Fitting a helical minibinder to DNA adenine methylase

A protein surface made mostly of loops poses an awkward chemical problem. At this site on DNA adenine methylase from Gammaproteobacteria, aromatic rings, prolines and a leucine lie among arginines, asparagines and exposed backbone. A binder has to cover the greasy parts while compensating any polar group that it takes away from water. Here a 70-residue minibinder meets that surface mainly with its first two helices.

Target sequence: MKKNRAFLKWAGGKYPLLDDIKQRLPAGECLVEPFVGAGSVFLNTDYSRYILADINSDLIDLYNIVKLRTDEYVAEARKLFTPENNNPDVYYLFRTEFNQCQDKFRRAVLFLYLNRHGYNGLCRYNLRGQFNVPFGRYKRPYFPEAELYHFAEKRRMRSSIASPMKSVWTRADVNSVVLL

Starting binder sequence: RRPVASDEEDAEIIAAVREALAEPAASREERIEKFEQGIYALEHYLKQNNSERVRRFLRRVKRRLRRLRR

The predicted pose of the binder on its target:
């Protein structure tokens, strides 16, 4: 069975459970994922429509930017994946910039850098909403260009909405399958 | 000369390492790598922040790695 990989590293993701999840998912027009995470189920199922949500608004903003501004996003995000940027001094500077930045596009670019250079791909925030994952010390952090394009293509080829968690329930209908 | 980190900062790095080490690993080698990377993160933190709480946690993580490698 061929499985499609997400572009994010994501702790506690559904990728290891894909075979079990796919066996238990009923037929339907729309799959609703209230906790989409890395999107492994979205990437490995074949529903006509998707409603993708998460509590993490940075994740939802990223997914919309990757869908709507794919080429621009990939070009800007790639610029951060250099050997010169793979060290703790640069990592913590970029982490500080992420926590201070209000521009959603720049935050999305920094999010992927932090995901791939941060310890274990963790996504953790303190009580003030600041990303706080320490530097991971990977030898060659992988830039997931192919995975970014695949995710964006599927987002466009299916009727897919990525929305804040609180609005997901107003969009689901009787033909929707909800995956918890 | 290193500043004393807040209790919150200590708790956050400890929690991050605990979460990473609690995750299933695909192999014994990947599990060892998670421990080594966690130790690196804790040691780097201790260069910047004087914390006996984190130092004590680091010692526990090192003991667990030694047992894993036997």
């Amino acid at each position: 069975m061929k499985k499609n990989r997400a572009f994010l590293k994501w702790a506690g993701g559904k990728y290891p459970l894909l075979d079990d999840i796919k066996q238990r998912l009923p037929a339907g027009e729309c799959l609703v994922e209230p906790f989409v995470g890395a999107g492994s189920v979205f990437l490995n199922t074949d529903y006509s429509r998707y409603i993708l949500a998460d509590i993490n608004s940075d994740l939802i903003d990223l997914y919309n930017i990757v869908k709507l501004r794919t080429d621009e996003y990939v070009a800007e995000a790639r610029k951060l994946f250099t050997p010169e940027n793979n060290n703790p001094d640069v990592y913590y500077l970029f982490r500080t910039e992420f926590n201070q930045c209000q521009d959603k596009f720049r935050r999305a670019v920094l999010f992927l850098y932090l995901n791939r250079h941060g310890y274990n791909g963790l996504c953790r925030y303190n009580l003030r909403g600041q990303f706080n994952v320490p530097f991971g010390r990977y030898k060659r952090p992988y830039f997931p260009e192919a995975e970014l394009y695949h995710f964006a293509e599927k987002r466009r080829m299916r009727s897919s909405i990525a929305s804040p968690m609180k609005s997901v329930w107003t969009r689901a209908d009787v033909n929707s399958v909800v995956l918890l | 000369r290193r500043p004393v980190a807040s209790d919150e900062e200590d708790a956050e790095i400890i929690a991050a390492v605990r979460e990473a080490l609690a995750e299933p690993a695909a192999s014994r080698e990947e599990r060892i790598e998670k421990f080594e990377q966690g130790i690196y993160a804790l040691e780097h933190y201790l260069k910047q922040n004087n914390s006996e709480r984190v130092r004590r946690f680091l010692r526990r993580v090192k003991r667990r790695l030694r047992r894993l490698r036997r």

Every structure and binding outcome below is a computed prediction, and none is measured in an assay. Each mutant carries one mutation and is compared with the template, the best design up to that point.

Lys34, in the binder's second helix, makes a backbone hydrogen bond with the target's Tyr119. Is predicted binding worse or better with isoleucine in place of Lys34?

Result: Better. Ile34 keeps the hydrogen bond and also rests against Tyr119, so a branched hydrocarbon probably suits the aromatic ring better than a flexible, charged chain. Meanwhile the binder's Glu12 trades its salt bridge to the target's Arg124 for contact with Asn132. Ile34 enters the template.

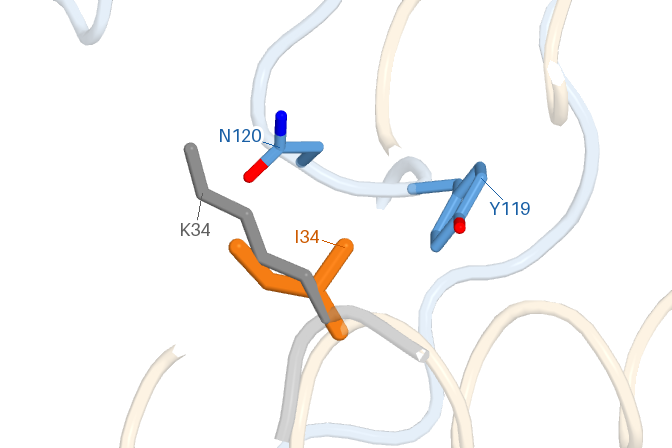
Isoleucine in place of the binder's Lys34 near the target's Tyr119 and Asn120, with the old side chain gray, the new one orange and target residues blue. Here and below, any dashes link polar atoms that lie close in one sampled model; the text counts only contacts that most of the models share.

Glu19, in the binder's first helix, lies against the target's Leu122 and forms a salt bridge with Arg124. Is the predicted effect on affinity of lysine in place of Glu19 positive, negative or null?

Result: Strongly negative. The mutant cannot be placed reliably on the target, so there are no new contacts to read. The likely cause is a positive charge facing the arginine, with nothing left to accept its hydrogen bonds. Glu19 stays.

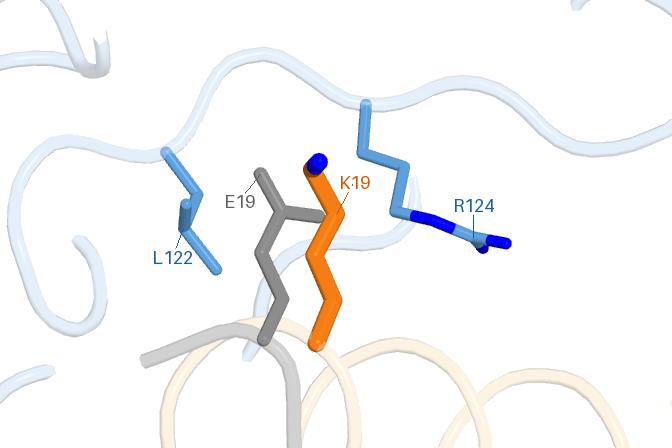
Lysine in place of the binder's Glu19, with the target's Leu122 and Arg124.

Earlier in the same helix, the binder's Glu8 forms a salt bridge with the target's Arg128. Arginine in place of Glu8: keep or toss, going by predicted binding?

Result: Toss; predicted binding worsens greatly. Arg8 finds no lasting partner on the target. An attractive pair has become a pair of like charges, which plausibly explains the loss.

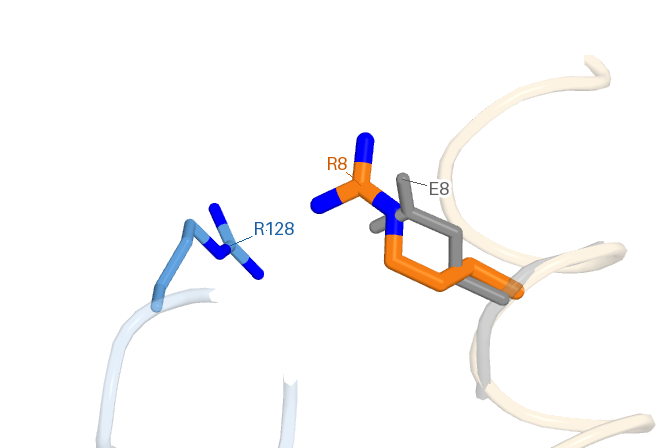
Arginine in place of the binder's Glu8, with the target's Arg128.

Ala16, also in the binder's first helix, only grazes the target's Tyr119, Leu122, Arg124 and Pro134. Is there any predicted binding penalty from glutamine in place of Ala16?

Result: Yes, a large one, and Ala16 stays. Gln16 touches the target's Leu122, Arg124 and Val133 and hydrogen bonds to Asn132. The binder's Glu8 also reaches the target's Leu127, and Glu12 regains its salt bridge. On the second helix, however, Ile34 loses its side-chain contact with the target's Tyr119, and His44 loses touch with Pro88. The longer side chain may act as a wedge, making local contacts while unseating the neighbouring helix.

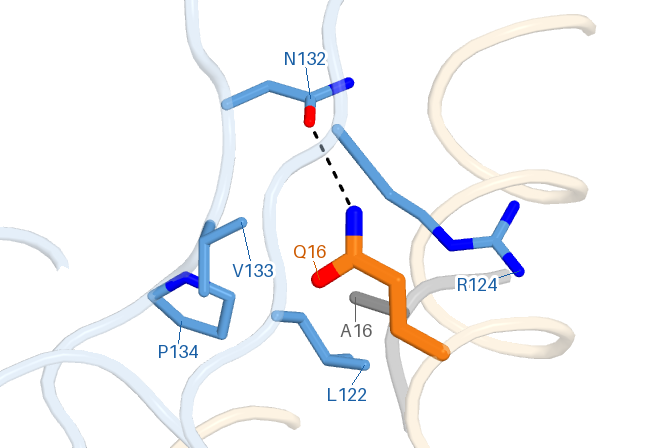
Glutamine in place of the binder's Ala16, with the target's Leu122, Arg124, Asn132, Val133 and Pro134.

The binder's Glu19 still sits against the target's Leu122 and pairs with Arg124. Is the mutant with glutamine in place of Glu19 a predicted improvement over the template for binding?

Result: Yes, an improvement, and Gln19 is carried forward. It keeps the Leu122 contact and hydrogen bonds to Arg124. The binder's Glu12 leaves the target's Asn132 to restore its own salt bridge with Arg124, while His44 slips away from Pro88. A neutral amide may be cheaper to bury beside a leucine, and it may free the arginine to pair with Glu12.

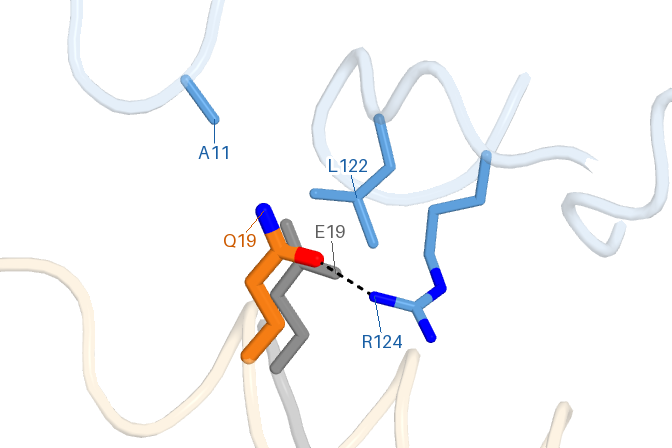
Glutamine in place of the binder's Glu19, with the target's Ala11, Leu122 and Arg124.

Glu12, in the binder's first helix, now has that salt bridge to the target's Arg124, along with a hydrogen bond to Asn132. Does predicted binding get worse or better with glutamine in place of Glu12?

Result: Far worse, so Glu12 stays. Gln12 still hydrogen bonds to the target's Asn132 and touches Asn126, but the salt bridge is gone and the binder shifts on the target. With position 19 already neutral, this mutation probably removes the negative charge that Arg124 relies on.

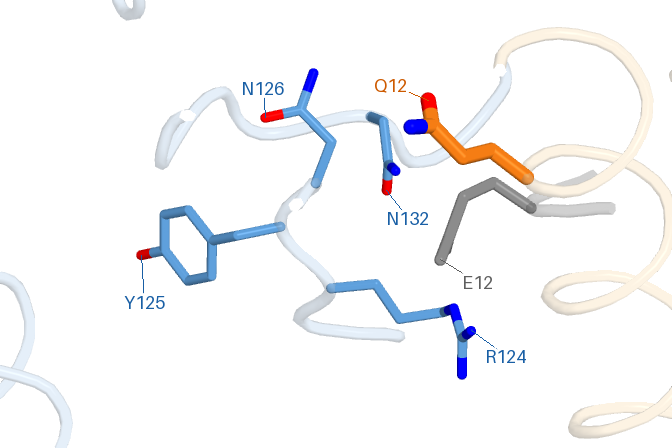
Glutamine in place of the binder's Glu12, with the target's Arg124, Tyr125, Asn126 and Asn132.

Leu21, late in the binder's first helix, just brushes the target's Tyr119. Is the computed effect on affinity of valine in place of Leu21 positive, negative or null?

Result: Essentially null, and the template keeps Leu21. Val21 brushes the same ring. Elsewhere the binder's Glu12, Ile13 and His44 gain contact with the target's Asn132, Pro134 and Pro88 respectively, while Glu12 loses its salt bridge and Glu23 leaves Ala11. These changes may cancel, and position 21 seems too peripheral for a slightly smaller hydrocarbon to matter.

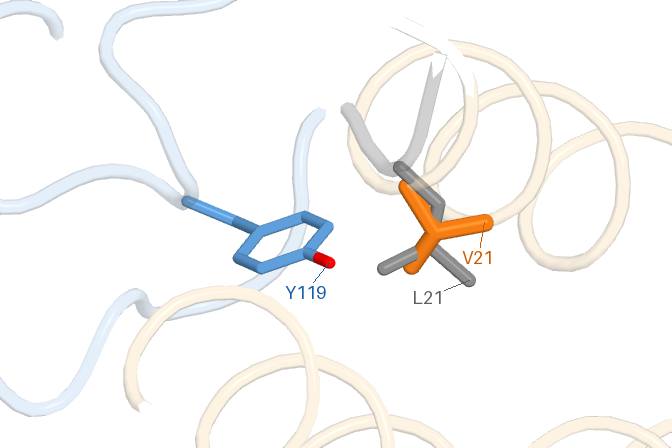
Valine in place of the binder's Leu21, with the target's Tyr119.

Tyr40, in the binder's second helix, leans on the target's Arg137. Phenylalanine in place of Tyr40: keep or toss, as far as modelled binding goes?

Result: Keep; modelled binding improves. Phe40 holds on to Arg137 and also meets the target's Pro88, although the binder's Glu23 loses contact with Ala11. The ring appears to be the useful part, and without its hydroxyl it may settle more easily against the nonpolar proline.

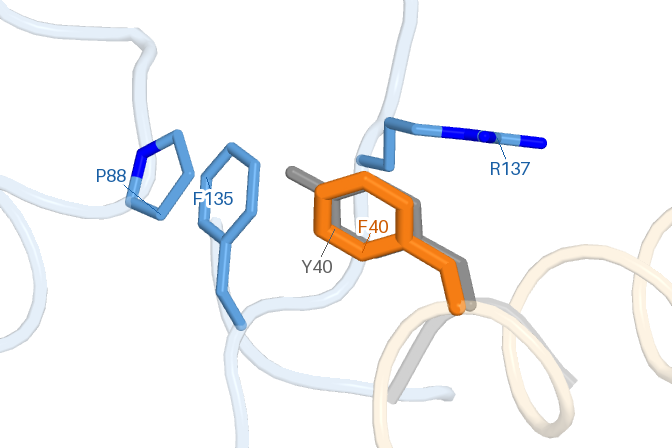
Phenylalanine in place of the binder's Tyr40, with the target's Pro88, Phe135 and Arg137.

Glu33, in the binder's second helix, has no persistent contact with the target. Is any binding penalty expected from arginine in place of Glu33?

Result: None to speak of, and no bonus either. Arg33 also stays clear of the target, though the binder's Phe40 picks up the target's Phe135. Charge reversal is presumably tolerated because this side chain has no partner across the interface. The template keeps Glu33.

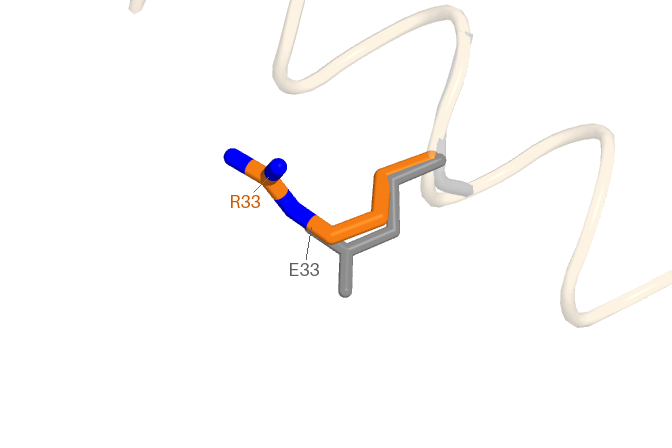
Arginine in place of the binder's Glu33, with no target residue near enough to be drawn.

Glu23, in the loop after the binder's first helix, lightly touches the target's Ala11, Gly12 and Asn120. Does aspartate in place of Glu23 improve on the template in predicted binding?

Result: No, it is a long step backward, and Glu23 stays. Asp23 has no stable contact with the target, while the binder's Phe40 gains Phe135. The shorter chain may lack the reach or alter the loop, but losing such faint contacts does not explain so large a drop.

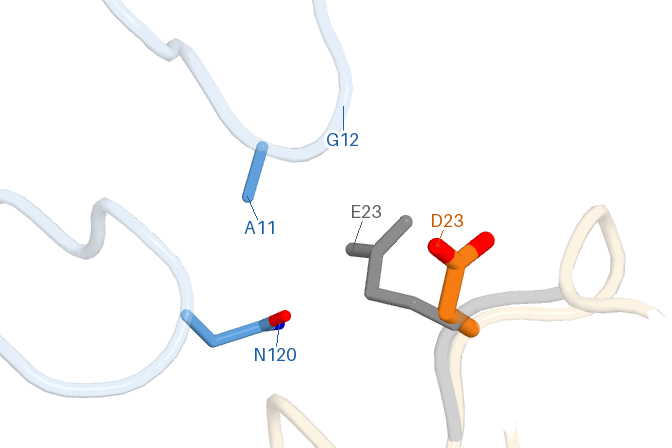
Aspartate in place of the binder's Glu23, with the target's Ala11, Gly12 and Asn120.

The binder's Glu12 remains paired with the target's Arg124. Is binding predicted to be worse or better with aspartate in place of Glu12?

Result: Neither; it is about unchanged. Asp12 lies against the target's Asn132 and hydrogen bonds to it, without the salt bridge. Gln12 also makes that hydrogen bond yet fares badly, so negative charge near Arg124 seems to count even without direct pairing. The template keeps Glu12.

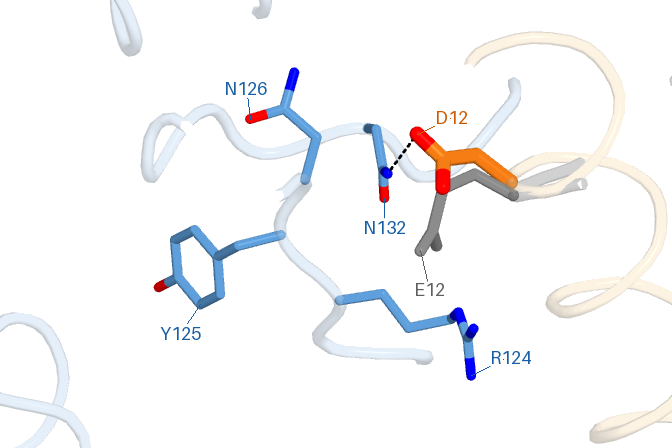
Aspartate in place of the binder's Glu12, with the target's Arg124, Tyr125, Asn126 and Asn132.

His44, in the binder's second helix, rests on Tyr92 in a helix of the target. Is the modelled effect on affinity of tyrosine in place of His44 positive, negative or null?

Result: About null, so His44 stays. Tyr44 touches the target's Pro88 as well as Tyr92 and hydrogen bonds to Asp89, and the binder's Phe40 gains Phe135. The added contacts bring no clear predicted benefit, perhaps because a hydrogen bond at the rim merely replaces one with water.

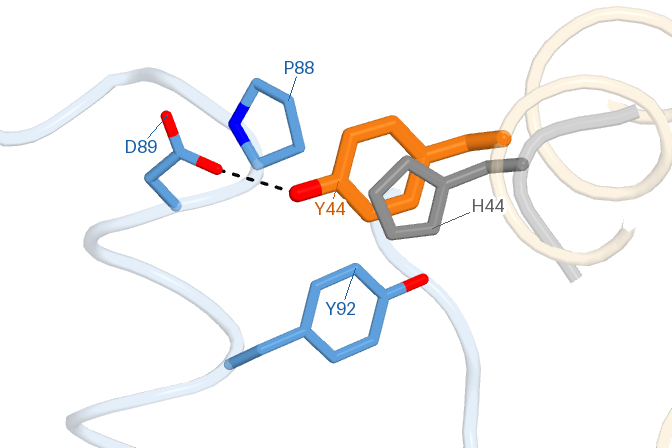
Tyrosine in place of the binder's His44, with the target's Pro88, Asp89 and Tyr92.

The template still has its salt bridge from Glu12 to the target's Arg124. Arginine in place of Glu12: keep or toss, on predicted binding?

Result: Toss; predicted binding worsens sharply. No trustworthy arrangement of the complex emerges. A bulky cation is probably repelled by the target's Arg124, in keeping with a preference for negative charge here.

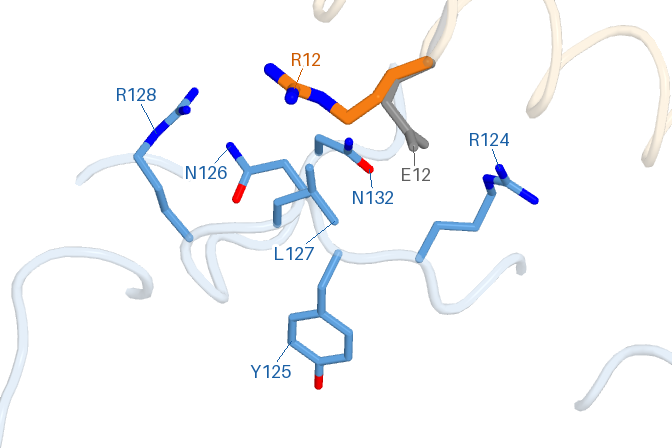
Arginine in place of the binder's Glu12, laid onto the template's pose, with the target's Arg124, Tyr125, Asn126, Leu127, Arg128 and Asn132.

The binder's Gln19 touches the target's Leu122 and hydrogen bonds to Arg124. Is there any computed binding penalty from methionine in place of Gln19?

Result: Yes, a heavy one, and Gln19 stays. Met19 lies against both residues and the binder's Phe40 gains the target's Phe135, but the hydrogen bond disappears. Glutamate and glutamine offer the arginine a side-chain oxygen, whereas lysine and methionine do not, which suggests that this position needs a good hydrogen bond acceptor.

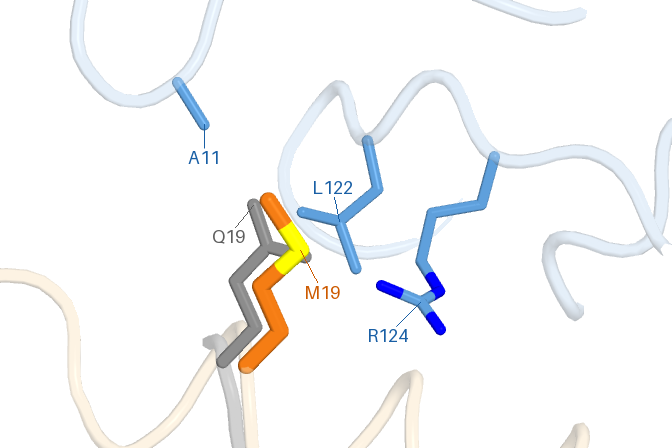
Methionine in place of the binder's Gln19, with the target's Ala11, Leu122 and Arg124.

Ala41, in the binder's second helix, sits against the target's Pro134. Is the mutant with leucine in place of Ala41 expected to bind better than the template?

Result: No, it is a major step backward, and Ala41 stays. The prediction gives no dependable position for the binder. A methyl group probably fills the available space already, so leucine would push the helix off the target's loop.

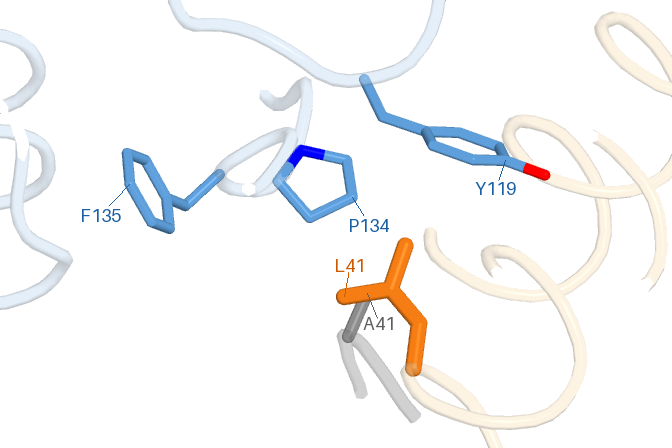
Leucine in place of the binder's Ala41, with the target's Tyr119, Pro134 and Phe135.

Back in the first helix, the binder's Glu12 bridges to the target's Arg124. Is modelled binding worse or better with serine in place of Glu12?

Result: Worse, so Glu12 stays. Ser12 hydrogen bonds to the target's Asn132 but offers Arg124 no countercharge, the likely reason for the loss. The contacts do not settle why serine costs less than glutamine does.

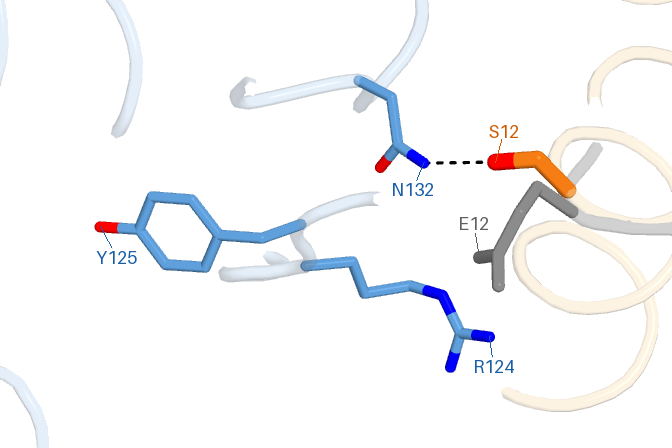
Serine in place of the binder's Glu12, with the target's Arg124, Tyr125 and Asn132.

The best design overall has glutamine in place of Glu19, isoleucine in place of Lys34 and phenylalanine in place of Tyr40. It is predicted to bind far better than the starting design, and its interface is modelled with confidence.

Final binder sequence: RRPVASDEEDAEIIAAVRQALAEPAASREERIEIFEQGIFALEHYLKQNNSERVRRFLRRVKRRLRRLRR

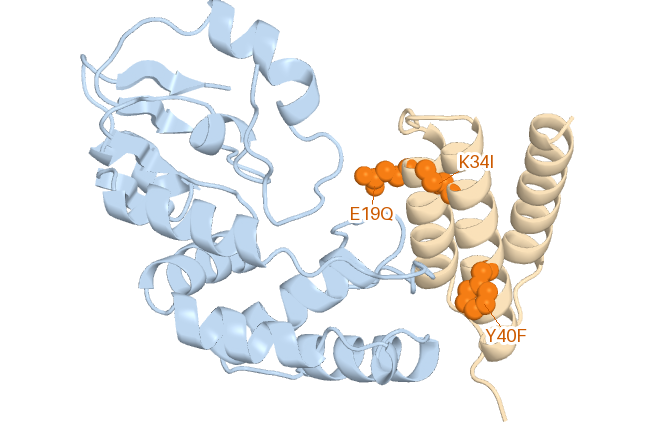
The whole final complex, with the target pale blue, the binder pale orange and the side chains that differ from the start as orange spheres.

For this target, the predictions favor close nonpolar contact around Tyr119 and carefully matched polar partners for Arg124. The binder's Val17, Ala20, Ile34 and Gln37 gather on the target's Tyr119, with isoleucine preferred to lysine at 34. Gln37 also touches the target's Tyr138 and hydrogen bonds to the backbone of Gly136, though positions 17, 20 and 37 are untested by mutation. Facing Arg124, the binder does best with an acid at 12 and a neutral hydrogen bond acceptor at 19. Along its second helix, phenylalanine at 40 suits the target's Pro88 and Arg137, and either histidine or tyrosine at 44 suits Tyr92.

The predictions also favor keeping alanine at binder positions 16 and 41 and glutamate at 8 and 23, while 21 and 33 tolerate the changes tried. They weigh against positive charge at 8, 12 or 19, a neutral side chain at 12, a greasy one at 19, a shorter acid at 23, and extra bulk where those two alanines meet the target's loops.